The target is a phage tail terminator family protein from Allisonella, possibly a single domain of it.

Target sequence: MINTILQGVVDALYSLYGGAIPIYTSQQKQGFEAPCFFVEFIDSQLIPELKGHYVRNLSFQISYITTFDEGDSVDYKDLYAQLAPLELGLETLKLRTGDIIRGEDISSTIDEALHIHITYPDRFYIPPTKGAFMETLKQSQHVKED

Starting antibody Fv, numbered sequentially along each chain: VH: QVQLQQSGPGLVKPSGTLSLTCAVSGAPMKRLQYWSWVRQSPGRGLEWIGGILLGGSSYYSPSLKSRVTMSVDQPKNQFSLHLTSVTAADTAVYYCARLGYEESYWGQGTLVTVSS VL: DIQLTQSPSSLSVSVGDRVTITCRASQAIDNLLAWYQQKPGKAPKLLLYAADLLQSGVPSRFSGSGSGTDFTLTISSLQPEDFATYYCQHIGRYVFFGGGTKVEIK

Predicted starting complex, target first:
């Protein structure tokens, strides 16, 4: 699922900005050419829910590196200009599976680059074992009358 | 509804400069859009000449890089191609285009003939 | 520098035939490959992008496949309006086109 969402983020960036802006998905941050994007998987949080349902919250960071101006200064006007298009454009992903997922906890920070942090939920189901379900029913029958 | 309209002379003398302009209508040109020139010689395939990443750099085909420049006039919503030191090999239909990932927009094409 | 090699360079086919055109990249380009159709006197028209996604309004008889270096455009049942020249394209900061495949009536 992580690679599927990663591809969905890459596809969304291509849809927003076209293919001319490089997108790096590895930790290879040397020899890159600006302007560009870095897309990094950050962490996973697995939350069990009732009856074998799970939510895996998968957090990503998308970093936009702008061109430097003539004084080798960061073009902050460009970083500010891309913030809203990126946040909104990455909120909903159409995955190559055909699924549509919505990002949560969208936040941005700016240092010498624009960083967008987004969490995408991965919901799935693992059927409980029959024995465990039947043991739960037996325990319910032994609950005190009252 | 983005539309691209080309203009410029269709006849250029050898060793001269080929100059074409593409007027964009229906929407303003935006930062980070990629605006390109492509040509097609008679009976041959498509050849990308170069592109401008608006607000960024220009990139040119390595085989043409020494003879090509491109420019943008944002107030007029136009971009231009200049190809110097032309020969008969530069005779082609020239297209301007906005080349994207899931969509592209093309001008009508201009036949430029290099002849004495 | 990326080279896109299309084959065949031309096809002589009949209406209703299944048409297969291949495009090979000189190095891996992931799925960043588009297919264009061009009719005489007209600008190229985008058919497919991302190797296998159909552009809006393109008939479902067109399909694409492949990733990495080897890509295929398929027309499942050729129609009279499909006689044209087809180009594969890779877009990045540098743009590359294949040599083209002319699909002609037999």
């Amino acid at each position: 699922m992580i690679n599927t969402i990663l591809q969905g983020v890459v596809d969304a960036l291509y849809s927003l900005y076209g293919g001319a802006i490089p997108i790096y998905t590895s930790q290879q941050k040397q020899g890159f050419e600006a302007p560009c994007f870095f897309v990094e998987f950050i962490d996973s949080q697995l939350i069990p829910e009732l009856k074998g349902h799970y939510v895996r919250n998968l957090s990503f960071q998308i970093s936009y590196i702008t061109t430097f101006d003539e004084g080798d200064s960061v073009d902050y006007k460009d970083l500010y200009a891309q913030l809203a298009p990126l946040e909104l454009g990455l909120e909903t992903l159409k995955l190559r599976t055909g699924d549509i997922i919505r990002g949560e906890d969208i936040s941005s920070t700016i240092d010498e680059a624009l960083h967008i942090h987004i969490t995408y939920p991965d919901r799935f189901y693992i059927p409980p074992t029959k024995g465990a379900f039947m043991e739960t029913l037996k325990q319910s029958q032994h609950v005190k009358e009252d | 509804q983005v539309q691209l309209q080309q203009s410029g002379p269709g006849l250029v003398k050898p060793s001269g400069t080929l100059s074409l302009t593409c007027a964009v209508s229906g929407a303003p040109m935006k930062r980070l859009q990629y605006w390109s020139w492509v040509r097609q010689s008679p009976g041959r395939g498509l050849e990308w000449i170069g592109g401008i990443l608006l607000g960024g750099s220009s990139y040119y085909s390595p085989s043409l890089k020494s003879r090509v420049t491109m420019s943008v006039d944002q107030p007029k919503n136009q971009f231009s191609l200049h190809l110097t030191s032309v020969t008969a090999a530069d005779t082609a239909v020239y297209y301007c285009a906005r080349l994207g990932y899931e969509e592209s927009y093309w001008g009508q094409g201009t036949l430029v003939t290099v002849s004495s | 520098d990326i080279q896109l090699t299309q084959s065949p360079s031309s096809l002589s086919v009949s209406v209703g035939d299944r048409v297969t055109i291949t495009c090979r990249a000189s190095q891996a380009i992931d799925n960043l490959l588009a297919w264009y159709q061009q009719k005489p006197g007209k600008a190229p028209k985008l058919l497919l992008y991302a190797a296998d996604l159909l552009q809006s309004g393109v008939p479902s008889r067109f399909s694409g496949s492949g990733s990495g270096t080897d890509f295929t455009l398929t027309i499942s049942s050729l129609q009279p309006e499909d006689f044209a020249t087809y180009y594969c394209q890779h877009i990045g900061r540098y743009v590359f086109f294949g040599g083209g495949t002319k699909v002609e009536i037999k």

Every structure here is a prediction, and each effect on binding is a computational judgment drawn from how a model rated the interface, not a measurement.

Round 1 tries VH R31D + VH L32G + VL L32S. In CDR-H1, VH Arg31 forms salt bridges with target Asp75 and Asp78, while VH Leu32 nestles among target Tyr17, Ile21, Pro35, Tyr64 and Gln82. VL Leu32, in CDR-L1, rests on target Tyr14. The variant badly underperforms the starting design in silico, and the model cannot place it reliably. Removing two hydrophobic side chains while turning an acid toward two aspartates could hurt in several ways, which this round cannot separate.

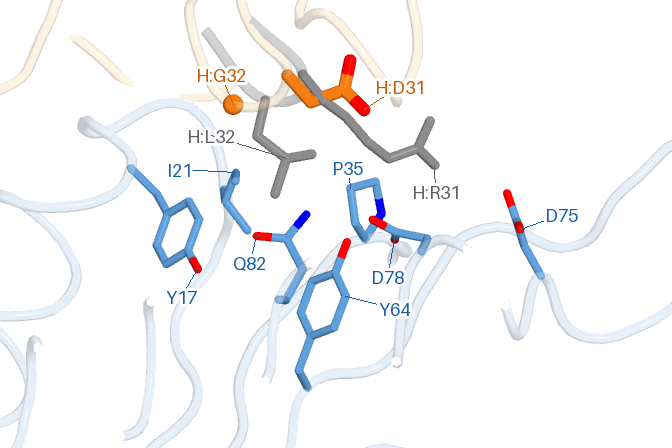
VH L32G and VH R31D laid onto the earlier pose near target Tyr17, Pro35, Tyr64 and Asp78, with old side chains gray, new ones orange and target residues blue. Throughout, dashed lines are the polar contacts of just the one model drawn; the text goes by what most predictions agree on, which may be fewer bonds.

Round 2, again from the starting design, combines VH E102N + VL N31T + VL L32F. VH Glu102 in CDR-H3 hydrogen-bonds to target Ser15, VL Asn31 does the same with target Arg96, and VL Leu32 covers target Tyr14. This is a far poorer predicted binder, with no dependable docking arrangement. Both hydrogen bonds may suffer, and a rigid phenyl ring may not fit where leucine did, but none of these changes is tested alone.

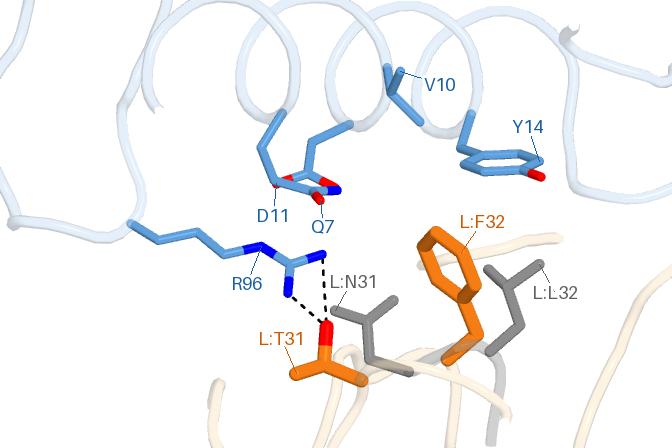
VL L32F and VL N31T beside target Asp11, Tyr14 and Arg96.

Round 3 pairs VL L32M + VL I91H, replacing the leucine on target Tyr14 and a CDR-L3 isoleucine that only grazes target Gly19. Predicted binding is essentially unchanged, and the starting design remains the running best. VL Met32 still lies against Tyr14, and VL His91 brushes Gly19 and Ala20. Methionine is flexible and nonpolar, so it can plausibly offer the tyrosine ring much the same surface as leucine.

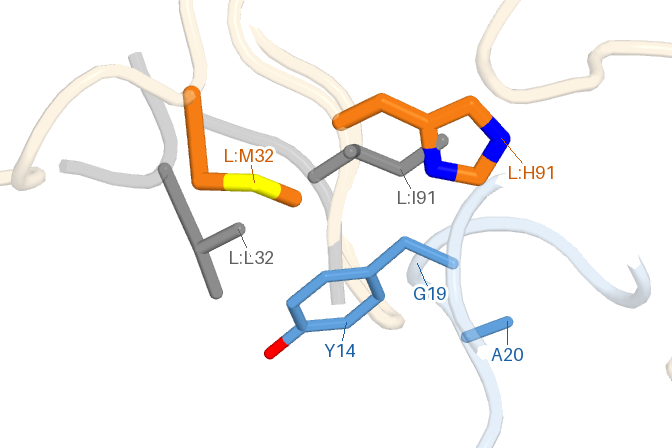
VL L32M and VL I91H with target Tyr14, Gly19 and Ala20.

In round 4 the replacements are VH Y59F + VL G92Y. Both original residues are peripheral: VH Tyr59 in CDR-H2 just reaches target Glu33, and VL Gly92 skims target Gly19 and Ala20. The pair is expected to reduce affinity and is dropped. VH Phe59 has no consistent partner, while VL Tyr92 reaches target Pro22 and VH Tyr101 picks up target Gly18. The added contacts do not explain the decline, though a bulky ring in place of glycine might strain CDR-L3.

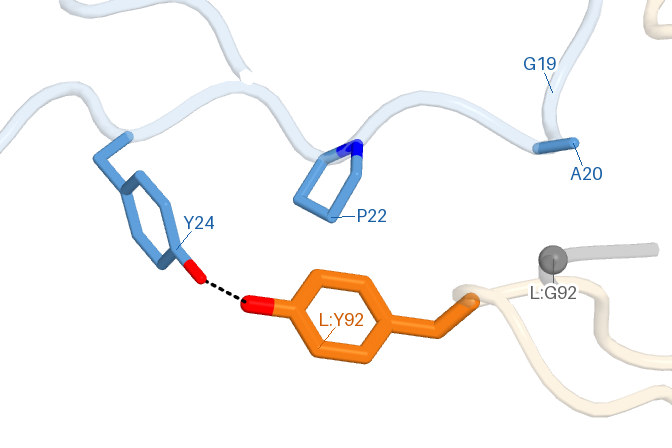
VL G92Y beside target Gly19, Ala20, Pro22 and Tyr24.

Round 5 introduces VH G56F + VL L32M + VL Q55K. Neither VH Gly56 in CDR-H2 nor VL Gln55 in CDR-L2 has a regular partner on the target, and VL Leu32 sits on target Tyr14. The variant outperforms the starting design in silico and becomes the running best with all three replacements.

VH Phe56 now lies against target Pro35 and Thr67, VL Met32 keeps the Tyr14 contact, and VL Lys55 stays clear of the target. Elsewhere, VH Leu32 loses target Ile21 and VL Asn31 loses its hydrogen bond to target Arg96. Phe56 is the likeliest contributor, since aromatic rings stack well on proline and glycine left that surface uncovered, although the round does not isolate it.

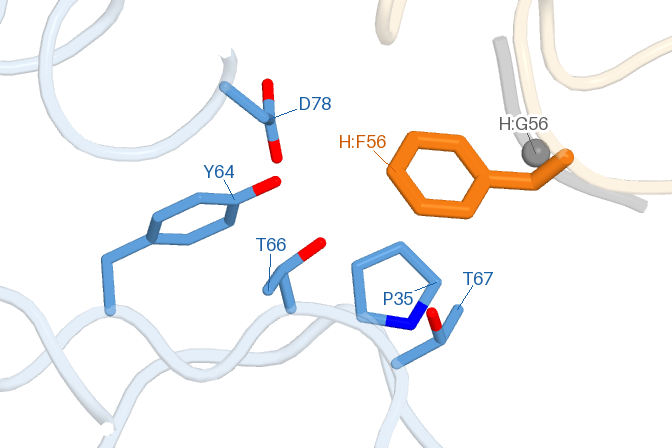
VH G56F with target Pro35, Tyr64, Thr66 and Thr67.

Round 6 makes VL M32K + VL G92S, changing the methionine on target Tyr14 and the glycine at the edge of target Gly19 and Ala20. Affinity is expected to fall sharply relative to the running best, and no trustworthy complex emerges. Lysine is roughly as long as methionine but ends in a charge, which may be costly to bury against the tyrosine. Serine could also have altered the loop, so this round alone leaves the cause open.

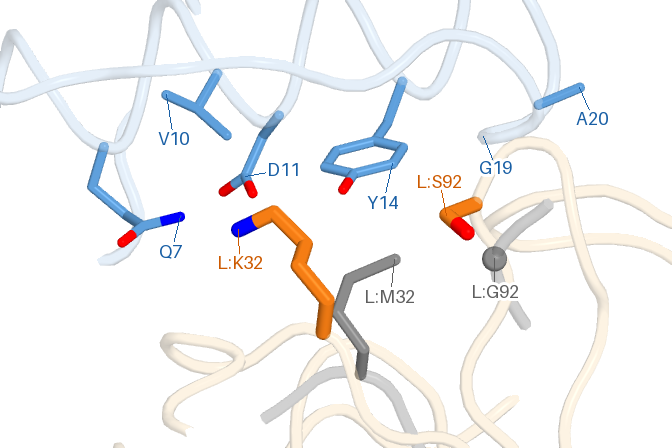
VL M32K and VL G92S near target Asp11, Tyr14, Gly19 and Ala20.

Round 7 tests VH R31N + VL G92S. The arginine is the one paired with target Asp75 and Asp78, and the glycine again lies lightly against target Gly19 and Ala20. The result is a better predicted binder, and both replacements enter the running best.

VH Asn31 makes no lasting contact, VL Ser92 touches the target as lightly as glycine did, and VL Arg93 gains a hydrogen bond to the backbone of target Ala34. The salt bridges are evidently dispensable in the model, perhaps because exposed ion pairs gain little over their interactions with water. Serine might steady CDR-L3, but the credit cannot be divided. Its acceptance here does point to VL Lys32 as the problem in round 6.

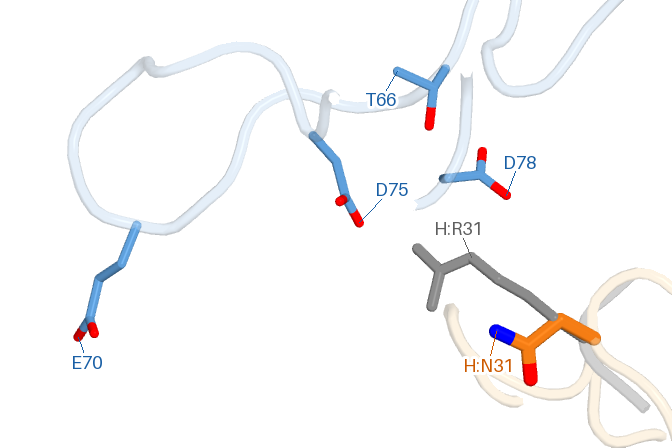
VH R31N near target Thr66, Glu70, Asp75 and Asp78.

Round 8 brings together VH L32G + VH F56G + VL M32L. VH Leu32 currently contacts target Tyr17, Pro35, Tyr64 and Gln82, VH Phe56 covers target Pro35 and Thr67, and VL Met32 meets target Tyr14. In silico, the combination underperforms the running best by a wide margin.

VH Gly32 only skims target Leu16 and Tyr17, VH Gly56 loses hold of the target, and VH Leu53 slips off Pro35. VL Leu32 still contacts Tyr14, and VL Arg93 adds target Pro22. The loss probably comes from the two glycines, which dismantle the nonpolar cluster around Pro35.

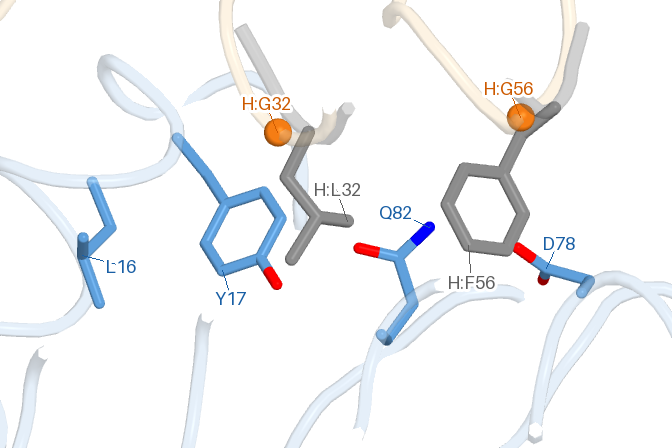
VH L32G and VH F56G, with the old binder laid onto the new pose, near target Leu16, Tyr17, Asp78 and Gln82.

Round 9 applies VH L32V + VH Y59N + VL D52P. Besides the leucine between target Tyr17 and Tyr64, this changes two residues with marginal contacts, VH Tyr59 near target Glu33 and VL Asp52 near target Arg96. A much poorer predicted binder results, and its placement is too uncertain to read contacts from. Valine is shorter than leucine and branches next to the backbone, so it may underfill the site. Proline could also distort CDR-L2.

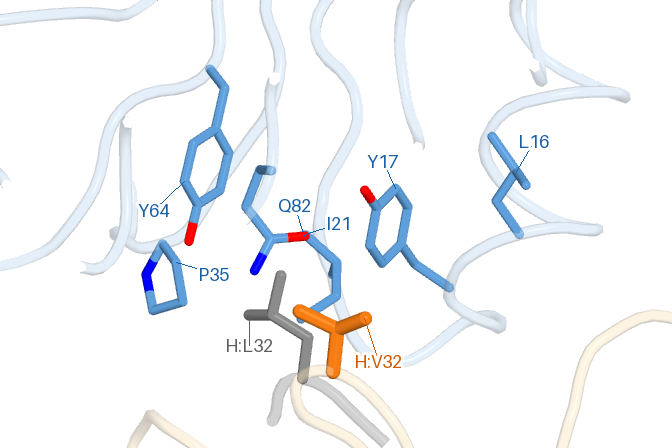
VH L32V laid onto the earlier pose among target Tyr17, Ile21, Pro35, Tyr64 and Gln82.

For round 10 the set is VH L32S + VH L53K + VH Y59N. VH Leu53 in CDR-H2 lies on target Ile21 and Pro35, sharing that proline with VH Leu32, while VH Tyr59 is on the fringe by target Glu33. These replacements are expected to reduce affinity greatly, and the model settles on no convincing complex. A small hydroxyl group and a charged amine seem ill suited to such a nonpolar patch, though Asn59, also present in round 9, may contribute.

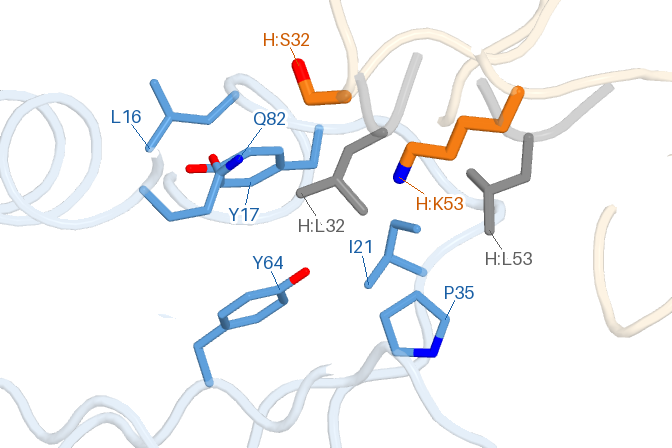
VH L32S and VH L53K laid onto the earlier pose near target Tyr17, Ile21, Pro35 and Tyr64.

Round 11 is a single replacement, VL R93H. This CDR-L3 arginine forms a salt bridge with target Glu33 and hydrogen-bonds to the backbone of target Ala20, Ala34 and Pro35. The histidine variant underperforms severely in silico.

VL His93 lies against Pro22, Glu33, Ala34 and Pro35, but of the polar interactions it retains only the bond to Pro35. VH Leu32 also loses target Pro35, Tyr64 and Gln82, and new contacts from VH Phe56 to target Asp78 and VH Tyr101 to target Gly18 do not compensate. Arginine's long reach, positive charge and multiple donors probably tie the two target loops to the binder in a way that a short, mostly neutral imidazole cannot.

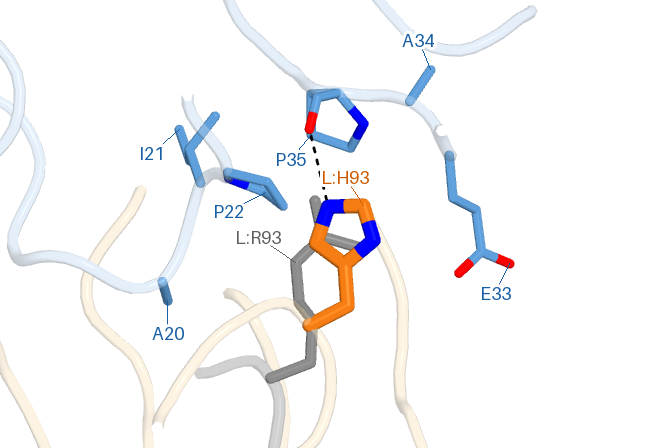
VL R93H with target Ala20, Pro22, Glu33, Ala34 and Pro35.

Round 12 tries VH L32Y alone, at the leucine surrounded by target Tyr17, Pro35, Tyr64 and Gln82. Tyrosine makes for a poorer predicted binder, so leucine stays.

The binder shifts on the target. VH Tyr32 now lies against target Ser15, Leu16 and Gly18 and hydrogen-bonds to the Gly18 backbone, while VH Gln33 and Leu53 engage Tyr17. VH Leu53 and Phe56 both leave Pro35, and VL Arg93 loses its bond to Ala20. The ring appears too large for the original site. Together with the smaller residues tried earlier, this suggests a preference for leucine's size and shape.

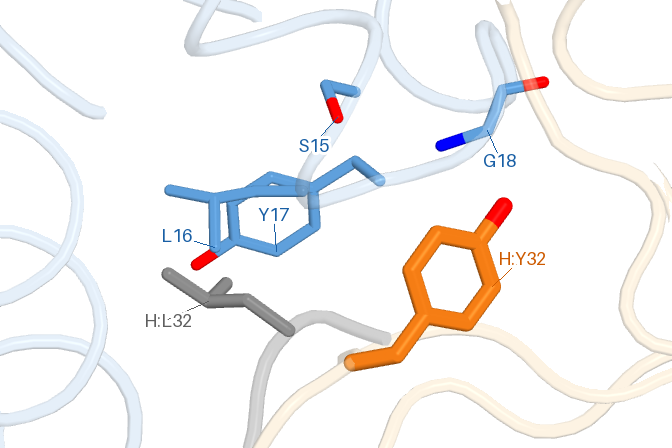
VH L32Y, with the old binder laid onto the new pose, near target Ser15, Leu16, Tyr17 and Gly18.

Round 13 makes only VL M32L, returning the methionine on target Tyr14 to its starting identity. The replacement is expected to enhance affinity and is carried into the running best. VL Leu32 contacts both Tyr14 and target Gly19, and its compact, branched side chain may fit this corner more snugly. Methionine made no evident difference in round 3, but there it came with VL His91 and a different background. This cleaner comparison also supports blaming the glycines in round 8.

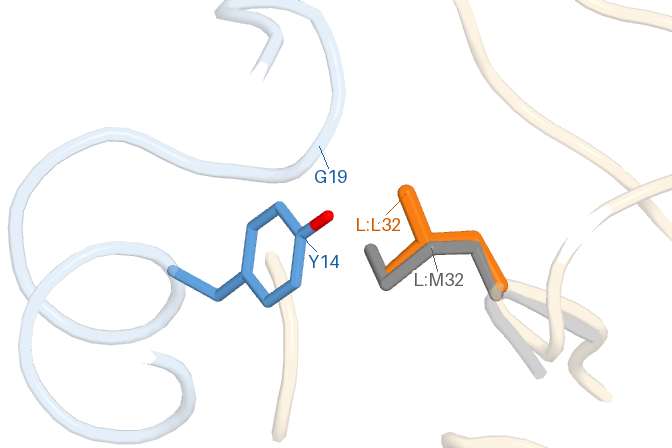
VL M32L beside target Tyr14 and Gly19.

Round 14 combines VH F56R + VH Y101W + VL A50I. VH Phe56 rests on target Pro35 and Thr67. VH Tyr101, in CDR-H3, lies along target Asp11, Tyr14 and Ser15 and hydrogen-bonds to Asp11 and Arg96, while VL Ala50 makes only glancing contact with Arg96. The variant falls far below the running best in silico and cannot be docked with confidence. Tryptophan adds bulk and lacks the tyrosine hydroxyl, arginine brings charge to a largely nonpolar contact, and isoleucine may crowd Arg96. Any of these could be responsible.

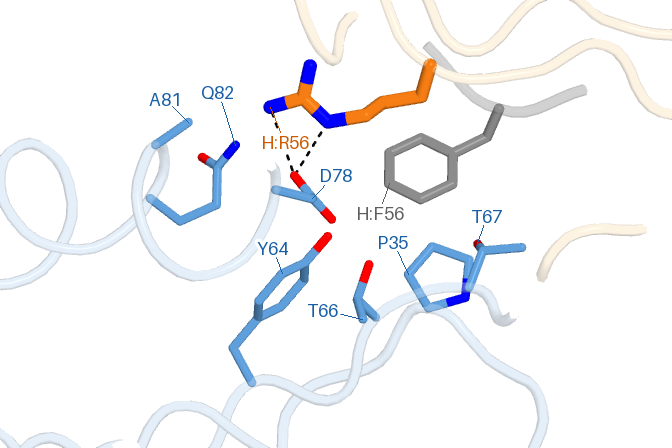
VH F56R near target Pro35, Tyr64, Thr67 and Asp78.

Round 15 tests VL I91L, at an isoleucine that now sits against target Gly19. The swap is expected to reduce affinity and is not kept. VL Leu91 still meets Gly19, but VL Leu32 loses its own contact there, and VL Arg93 no longer lies as closely against target Glu33. Moving the side chain's branch point may unsettle these neighbors. Histidine seemed tolerable in round 3, so the preference for isoleucine may depend on context.

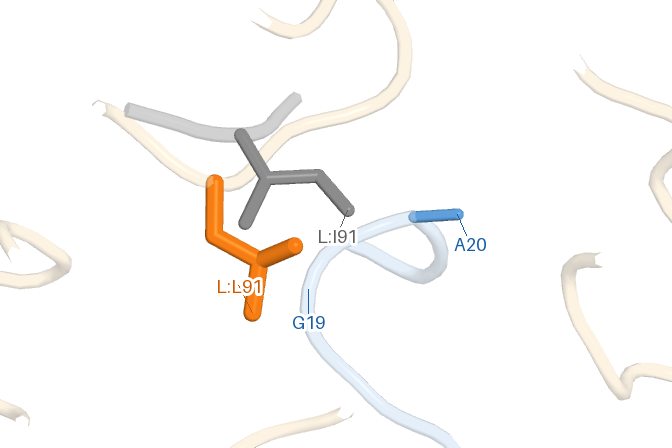
VL I91L beside target Gly19 and Ala20.

The overall best is the round 13 design, which differs from the start by VH R31N + VH G56F + VL Q55K + VL G92S. It is a far better predicted binder than the starting Fv, and its interface is modelled with confidence.

Final design: VH: QVQLQQSGPGLVKPSGTLSLTCAVSGAPMKNLQYWSWVRQSPGRGLEWIGGILLGFSSYYSPSLKSRVTMSVDQPKNQFSLHLTSVTAADTAVYYCARLGYEESYWGQGTLVTVSS VL: DIQLTQSPSSLSVSVGDRVTITCRASQAIDNLLAWYQQKPGKAPKLLLYAADLLKSGVPSRFSGSGSGTDFTLTISSLQPEDFATYYCQHISRYVFFGGGTKVEIK

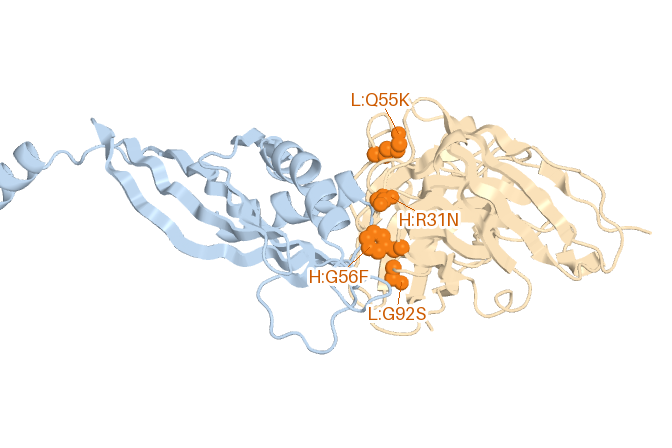
The whole final complex, with the target pale blue, the binder pale orange and the side chains that differ from the start as orange spheres.

The predictions favor a nonpolar cluster around target Pro35, with leucine at VH 32 reaching Tyr17 and Tyr64, leucine at VH 53 covering Ile21, and phenylalanine at VH 56 extending to Thr67. Beside it, they favor arginine at VL 93 to pair with target Glu33 and bond to the neighboring backbone. Around target Tyr14 and Gly19, the preferred residues are leucine at VL 32 and isoleucine at VL 91, with a small residue at VL 92. The best design also keeps VH Tyr34 on target Ala20, and VH Tyr101 and Glu102 hydrogen-bonded to the helix bearing Asp11 and Ser15, though none of these was varied alone.

The modelled results argue against shrinking or enlarging VH Leu32, putting charge on the nonpolar contacts, or giving up the reach and charge of VL Arg93. Salt bridges to target Asp75 and Asp78 appear optional, and extra contacts seem to help little when they come at the expense of the fit around Pro35.